# Side-chain swaps in a nanobody against a SnoaL-like protein

The target is a SnoaL-like domain-containing protein from Pseudomonadota.

Target sequence: MNNAKQLLFAYLESIRDPRAAGALFADDGVLELPYLKSLGIDGRAQGPKAIEGFIASLLAKVPDFAFRNVRLLIETPEQVFAEYEVEALVPSTGKIYRQLYAGRLVARDGKILLLREALDTMAAAHAFSTAQPN

Starting nanobody, numbered sequentially rather than by an antibody scheme: EVQLVESGGGVVQPGGSLRLSCAASGFTFSSYDMSWVRQAPGKGPEWVSSIQADDGRTLYADSVKGRFTISRDNSKNTLYLQMNSLRPEDTALYYCAKEGKLYPGIDYSSQGTLVTVSS

Computed backbone of the complex, before any changes:
């Protein structure tokens, strides 16, 4: 049975396989990025199939999306808090998406119950927008 | 105000076809990636298909690949889902969703249209 640390690494390593990443979540498990609300996005997906769709949409826009530089900062058997990074081209804008995520993962019965991520919304808005900033 | 209104659901026998429509208003439809999502009774939401705004690329869940076709008509602000070879497991509330423009993601905010596949 995977603990919270094992589940986090499995999620990060499988991000390029949306079905595999989604399958790590409990049926009532949630992926949420609450700070995306400032960008007009709810940022929440519940259940493996919704999470697969979220990740598939991400990979369609950022084909080389992959996590690196994982730093576990706080760890228990049931929860981890970590930081991890992305640096990848967004082909539609020609810009590099450079991001530092902070994620809290709650495990239950060998599945992810919650993965809640914070991110720099300005970095996201810049990388995914084709408009030039004034 | 963003509005997405689905239509075209109904009762159909296994092997039948339906075409769902999603009328969009309150945003620049042509600038946003769009998705279809379904939710069967007593189950969580399931992503079905997406279509990209910039190049029209389509994505499908494995469960519907080869049977469903997503499309859009930007002149009518309308998203479509052509569903062929329907099976009882396709029975669900189907709804369309606007994807995030400034970050990838699906925004689940519509009422949906019910599809029932039964003999």
């Amino acid at each position: 049975m995977n603990n919270a640390k094992q589940l986090l690494f499995a999620y990060l390593e499988s991000i390029r396989d949306p079905r595999a990443a989604g399958a790590l979540f409990a049926d009532d498990g949630v992926l949420e990025l609450p700070y995306l609300k400032s960008l007009g996005i709810d940022g929440r997906a519940q259940g493996p199939k919704a999470i697969e769709g979220f990740i598939a949409s991400l990979l369609a826009k950022v084909p080389d999306f992959a996590f690196r530089n994982v730093r576990l900062l706080i760890e228990t058997p049931e929860q981890v808090f970590a930081e991890y990074e992305v640096e990848a081209l967004v082909p539609s804008t020609g810009k590099i998406y450079r991001q530092l995520y902070a994620g809290r993962l709650v495990a239950r019965d060998g599945k992810i119950l919650l993965l809640r991520e914070a991110l720099d919304t300005m970095a996201a808005a810049h990388a995914f927008s084709t408009a030039q900033p004034n | 105000e963003v509005q997405l209104v689905e239509s075209g659901g109904g009762v159909v026998q296994p092997g039948g076809s339906l075409r769902l429509s999603c009328a969009a208003s309150g945003f620049t439809f042509s600038s946003y990636d769009m998705s279809w999502v379904r939710q069967a009774p007593g189950k969580g939401p399931e992503w079905v298909s997406s279509i990209q705004a910039d190049d029209g690329r389509t994505l499908y869940a494995d469960s519907v690949k080869g049977r469903f076709t997503i499309s859009r008509d930007n002149s009518k602000n309308t998203l479509y889902l052509q569903m062929n070879s329907l099976r009882p497991e396709d029975t669900a509330l189907y709804y369309c969703a606007k994807e995030g423009k400034l970050y990838p993601g699906i925004d689940y905010s519509s009422q949906g249209t019910l599809v029932t596949v039964s003999s």

All structures and changes in binding described here are computed predictions, and none has been measured.

## 1. Y103M+D107N

The first design makes two swaps in the nanobody's third binding loop (CDR3), Y103M+D107N, and is predicted to bind more weakly than its parent, the starting sequence. In the parent, binder Tyr103 nestles among target Leu33, Leu36, Tyr97, Leu119, Ala124 and Phe128 and hydrogen-bonds to target Tyr101. Binder Asp107 only grazes target Gly40 and Asp42. The variant cannot be placed reliably. Losing a ring from a hydrophobic pocket is a plausible cause, although the two swaps are not separated.

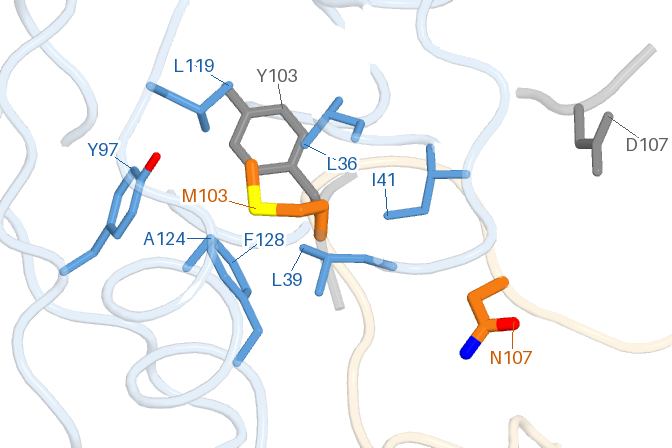
Y103M+D107N near target Leu36, Tyr97 and Phe128, with old side chains in gray, new ones in orange and target residues in blue. Each close-up shows one of several predicted models, with close polar atoms joined by dashes; a bond that most other predictions lack is treated as absent in the text.

## 2. Q52K+L102F

With Q52K+L102F, predicted binding is reduced. The parent's Gln52, in CDR2, rests against target Ala60, while its Leu102 lies against target Leu39, Ala125 and Ser129. The new contacts are uncertain. Lysine brings a charge beside a small nonpolar residue and phenylalanine adds a rigid ring, so either could disturb the fit.

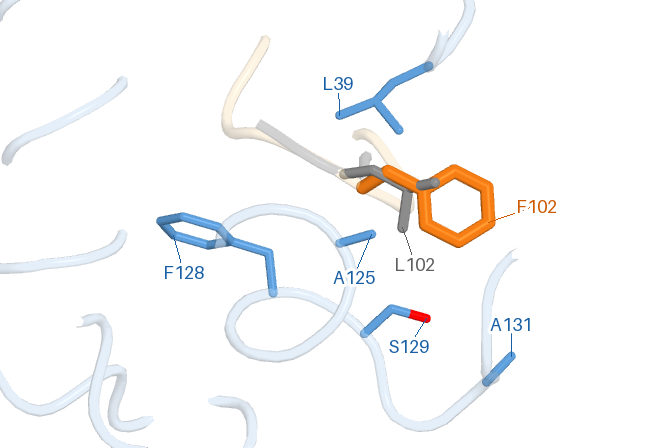
L102F beside target Leu39, Ala125, Phe128 and Ser129.

## 3. P104A+I106V

Trimming two CDR3 side chains through P104A+I106V lowers predicted binding. Binder Pro104 ordinarily meets target Leu58, Lys61 and Phe128, and binder Ile106 covers target Gly53, all on helices. No dependable arrangement emerges for the variant. Both swaps remove nonpolar surface, and alanine also gives up the backbone restraint of proline, which may shape the loop.

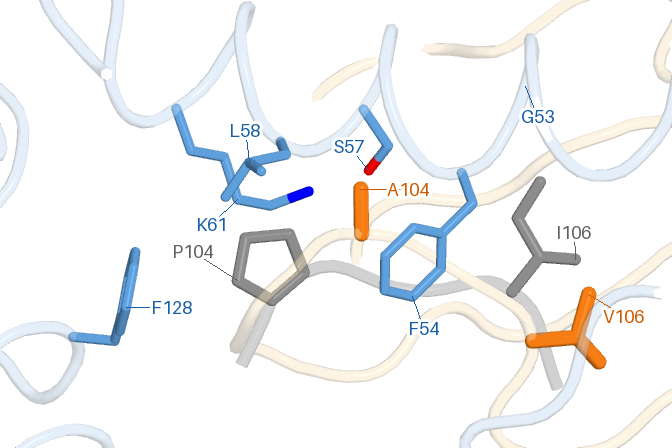
P104A+I106V overlaid on the parent's pose, near target Gly53, Leu58, Lys61 and Phe128.

## 4. E99A+Y103T

The E99A+Y103T design is predicted to bind more weakly. In the parent, Glu99 at the start of CDR3 forms a hydrogen bond with target Ser57 and a salt bridge with target Lys61. Alanine can make neither, and threonine is much shorter than the tyrosine it replaces. Without a trustworthy model of the complex, the loss cannot be divided between them.

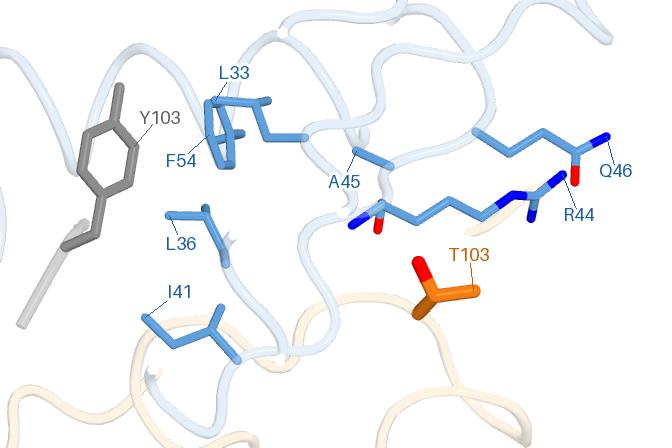
Y103T overlaid on the parent's pose, with target Leu33, Leu36 and Phe54.

## 5. P104K

On its own, P104K reduces predicted binding. Where the lysine would lie is unresolved, but it replaces a compact ring in contact with target Leu58, Lys61 and Phe128. A long, positively charged chain probably suits neither the hydrophobic neighbors nor the like charge, and it restrains the backbone less.

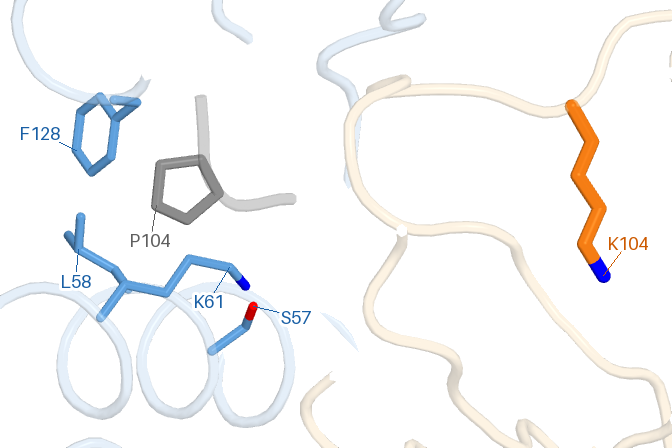
P104K overlaid on the parent's pose, among target Ser57, Leu58, Lys61 and Phe128.

## 6. Y103V

Predicted binding falls with the single swap Y103V. The variant's position on the target is uncertain, but the result shows that binder residue 103 matters in its own right. Hydrophobicity alone appears insufficient, perhaps because the short, branched valine cannot span the pocket lined by target Leu36, Leu119 and Phe128.

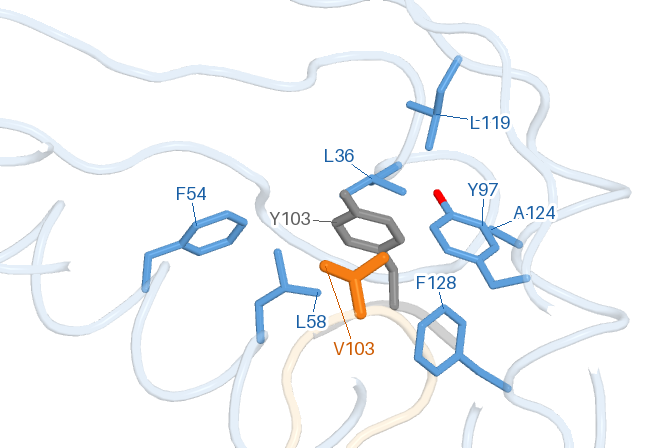
Y103V with target Leu36, Tyr97, Leu119 and Phe128.

## 7. D54L+P104Y

Combining D54L+P104Y gives a design predicted to bind more weakly. The parent's Asp54, in CDR2, makes only glancing contact with target Ser92, whereas its Pro104 is closely engaged. Tyrosine may be too large for the space beside target Leu58 and Phe128. The modelled complex is too doubtful to confirm this, and losing the aspartate may also contribute.

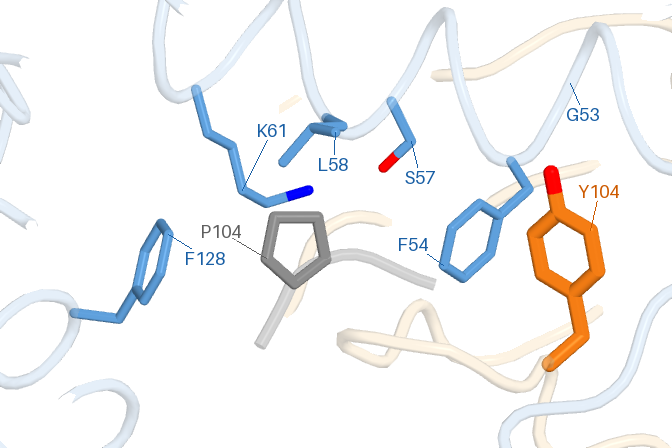
P104Y overlaid on the parent's pose, near target Phe54, Leu58, Lys61 and Phe128.

## 8. Q52M+Y108M

The Q52M+Y108M design is predicted to bind more tightly and becomes the parent. Binder Met52 rests on target Ala60 just as glutamine does. At the end of CDR3, binder Tyr108 brushes target Arg44 and Ala50, while its methionine replacement has no lasting contact. A nonpolar side chain may be a better partner for the alanine's methyl group, although this pair alone cannot show which swap helps.

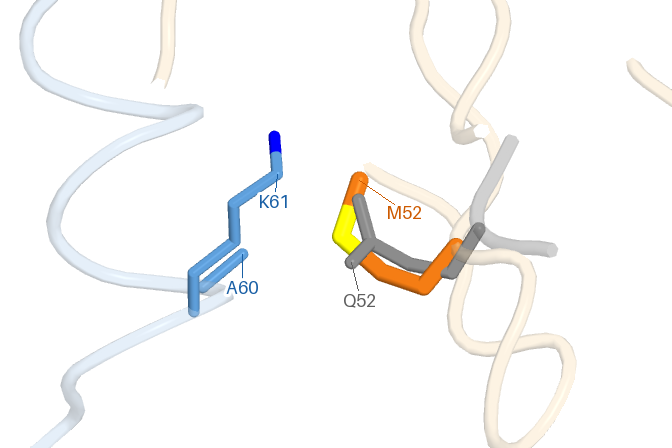
Q52M beside target Ala60 and Lys61.

## 9. R57F+L102Q

With R57F+L102Q, predicted binding is sharply reduced. Binder Arg57, in CDR2, lies against target Ala60 and hydrogen-bonds to its backbone, a bond that a phenylalanine side chain cannot supply. Glutamine at binder position 102 would put a polar amide beside target Leu39 and Ala125. Either change could be costly, and the variant has no reliable placement to distinguish them.

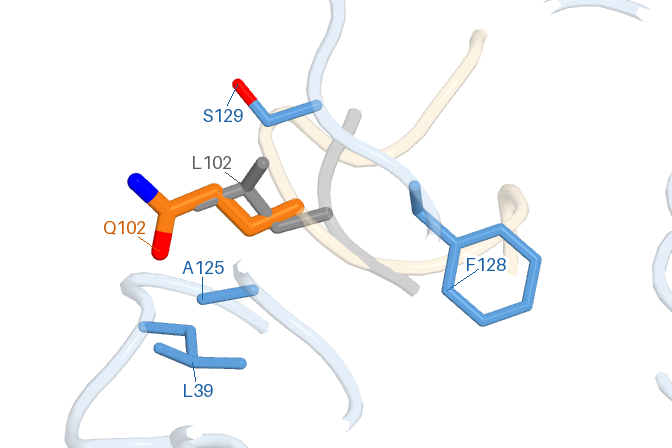
L102Q near target Leu39, Ala125, Phe128 and Ser129.

## 10. E99M

The single swap E99M greatly improves predicted binding and is carried forward. The glutamate's hydrogen bond to target Ser57 and salt bridge to target Lys61 both disappear, and methionine merely skims Ser57. Binder Asp33 also loses its close packing against target Lys61.

These contacts do not explain the gain. One possibility is that stripping water from a charged glutamate at this interface costs more than its polar bonds repay, a cost that methionine avoids.

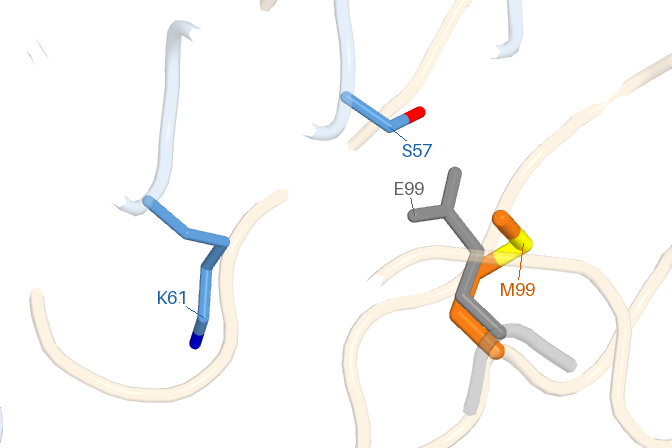
E99M beside target Ser57 and Lys61.

## 11. Y103L

A design carrying Y103L is predicted to bind much more weakly. Leucine retains contact with target Leu36, Ala124 and Phe128, but loses Leu33, Phe54, Tyr97, Leu119 and the hydrogen bond to Tyr101. Its neighbors are affected too: binder Leu102 gains target Phe128, while binder Pro104 loses target Lys61 and Phe128. The aromatic ring may therefore both occupy the pocket and help seat the surrounding loop.

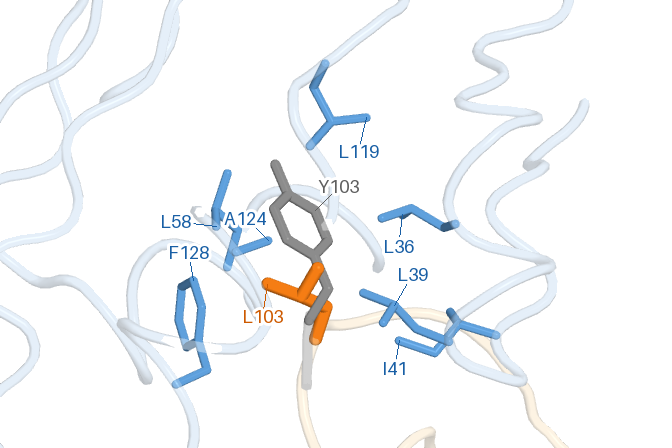
Y103L among target Leu36, Leu119, Ala124 and Phe128.

## 12. M108Y

The reversion M108Y leaves predicted binding essentially unchanged, and the parent keeps Met108. Neither residue holds a steady contact with the target here. This indifference suggests that Q52M supplies the gain in design 8, with the caveat that the parent now also contains Met99.

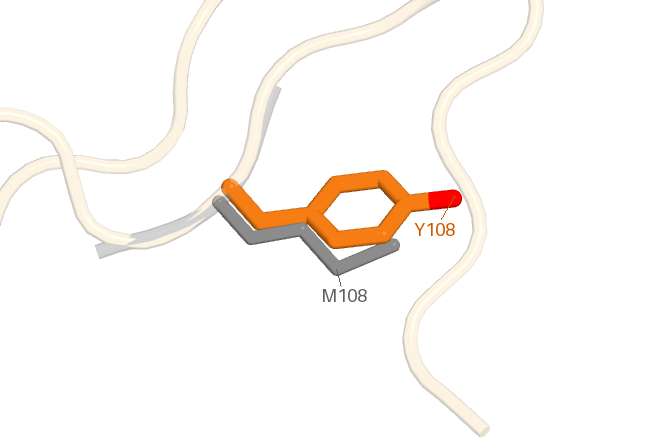
M108Y, with no target residue close enough to be drawn.

## 13. M52I+Y103F

Predicted binding improves with M52I+Y103F, and both swaps pass into the parent. Binder Ile52 maintains the contact with target Ala60. Binder Phe103 sits against target Leu36, Phe54 and Phe128, giving up the tyrosine's other contacts, including the hydrogen bond to target Tyr101. Binder Leu102 also loses target Ser129.

The sparser contacts do not account for the improvement, and neither swap can be credited alone. The hydrogen bond does appear dispensable when an aromatic ring remains.

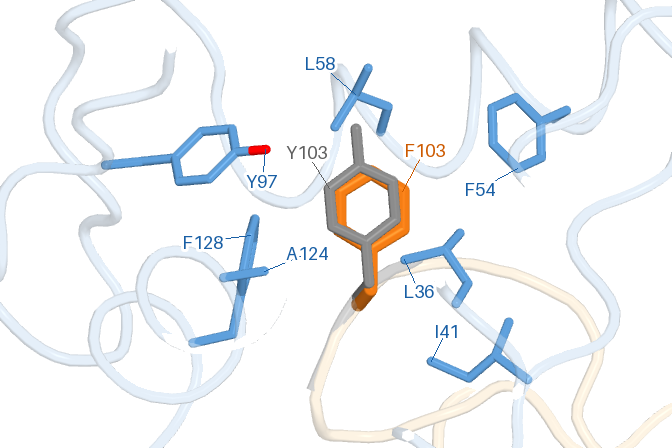
Y103F with target Leu36, Phe54, Tyr97 and Phe128.

## 14. P104L

Introducing P104L causes a large drop in predicted binding. The parent's Pro104 fits against target Ser57, Leu58, Lys61 and Phe128, whereas the leucine variant finds no convincing position. Since leucine is also nonpolar, the relevant feature is probably proline's compact shape or its hold on the backbone, which would fit the lysine result as well.

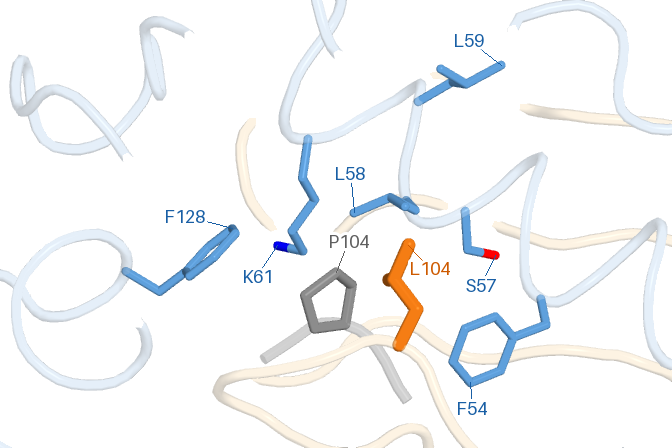
P104L near target Ser57, Leu58, Lys61 and Phe128.

## 15. D33I+L102W

The pair D33I+L102W yields a design predicted to bind far more weakly. Isoleucine removes the salt bridge between binder Asp33, in CDR1, and target Lys61. Tryptophan adds considerable bulk where binder Leu102 meets target Leu39 and Ala125. Lost charge pairing and crowding are both plausible, but the variant's geometry is too uncertain to choose between them.

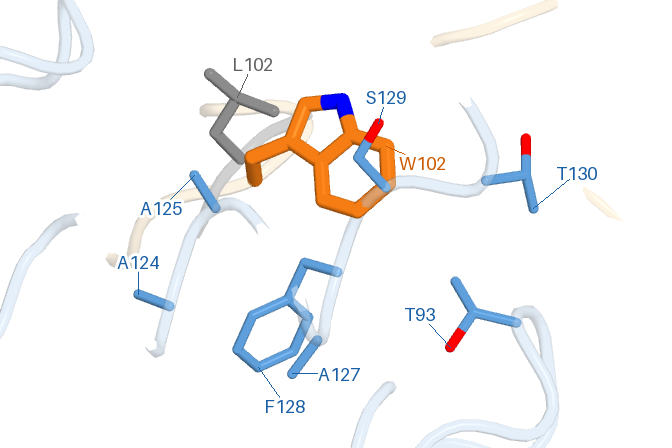
L102W overlaid on the parent's pose, beside target Ala125, Phe128 and Ser129.

## 16. D33L+R57W

Under D33L+R57W, predicted binding is greatly reduced. The swaps replace both the aspartate that pairs with target Lys61 and the arginine that bonds to the backbone of target Ala60, and no new contacts can be assigned with confidence. Unlike Glu99, these charged binder residues may be worth keeping, although neither is changed in isolation.

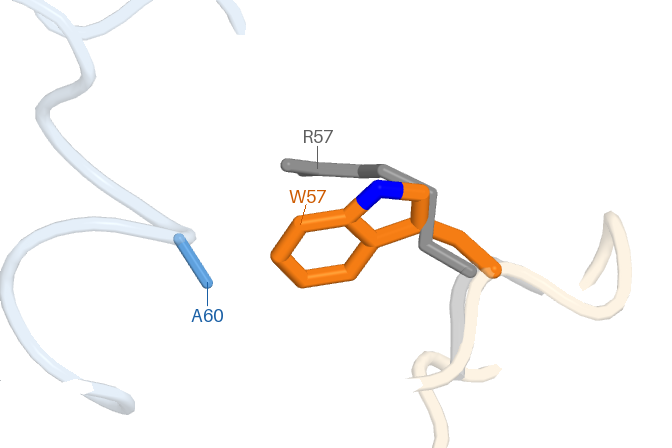
R57W overlaid on the parent's pose, next to target Ala60.

## 17. L102R+F103Y

The L102R+F103Y design is predicted to bind about as tightly as the parent, which is retained. Binder Arg102 preserves the contacts with target Leu39 and Ala125, presumably through its aliphatic stem, and adds a hydrogen bond to the Leu39 backbone. Binder Tyr103 regains its wider pocket contacts and its bond to target Tyr101, but lacks phenylalanine's contact with target Phe54. The added hydrogen bonds bring no net benefit, though opposing effects of the two swaps could cancel.

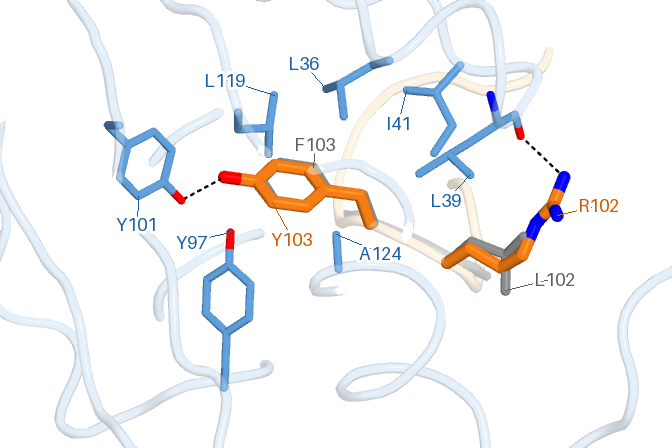
L102R+F103Y with target Leu36, Leu39, Tyr97 and Tyr101.

## 18. P104G+M108Y

Predicted binding falls steeply with P104G+M108Y. Glycine gives up the proline's packing and only grazes target Phe54 and Ser57. Nearby, binder Leu102 trades target Ala125 for Phe128, binder Phe103 gains target Leu58, and binder Arg57 settles against target Ala60. Binder position 108 still makes no stable contact. Because M108Y alone is neutral in design 12, the flexible glycine is the likely cause.

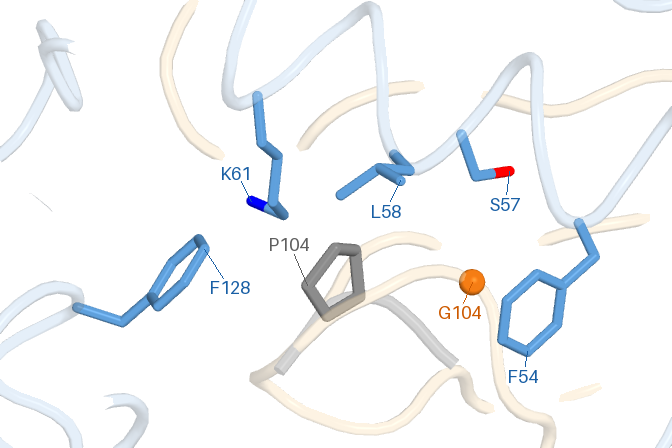
P104G among target Phe54, Ser57, Leu58, Lys61 and Phe128.

## The resulting design and what the target favors

The best design overall is design 13, which differs from the start by Q52I+E99M+Y103F+Y108M. It is predicted to bind much more tightly than the starting nanobody, and its interface is modelled with confidence.

Final sequence: EVQLVESGGGVVQPGGSLRLSCAASGFTFSSYDMSWVRQAPGKGPEWVSSIIADDGRTLYADSVKGRFTISRDNSKNTLYLQMNSLRPEDTALYYCAKMGKLFPGIDMSSQGTLVTVSS

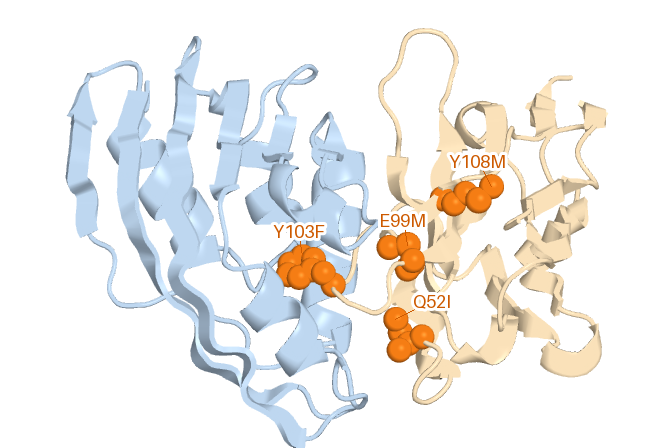
The whole final complex, with the target in pale blue, the binder in pale orange and side chains that differ from the start as orange spheres.

The predictions favor an interface built around binder positions 103 and 104. Position 103 needs an aromatic ring, phenylalanine or tyrosine, against target Leu36 and Phe128. Position 104 favors proline against target Leu58, Lys61 and Phe128. Beside them, position 102 accommodates leucine, or arginine when paired with Tyr103. Designs with phenylalanine, tryptophan or glutamine at 102 fare worse, though each carries a second swap.

Along the target helix bearing Ser57, Ala60 and Lys61, predicted binding strongly favors methionine over glutamate at binder position 99 and appears to favor methionine or isoleucine at 52. Position 108 accepts methionine and tyrosine about equally. Binder Asp33 and Arg57 are best retained for their polar bonds, on the evidence of paired swaps. The final model also has binder Asp54 paired with target Lys61, a backbone hydrogen bond between binder Ile106 and target Asp42, and contacts from the untested framework residues Pro45, Glu46, Trp47 and Asp62.

The predictions argue chiefly against replacing Pro104 or putting a nonaromatic side chain at 103. They also caution against judging a swap by its polar bonds alone, since this interface can lose a salt bridge or a hydrogen bond and still gain in predicted binding.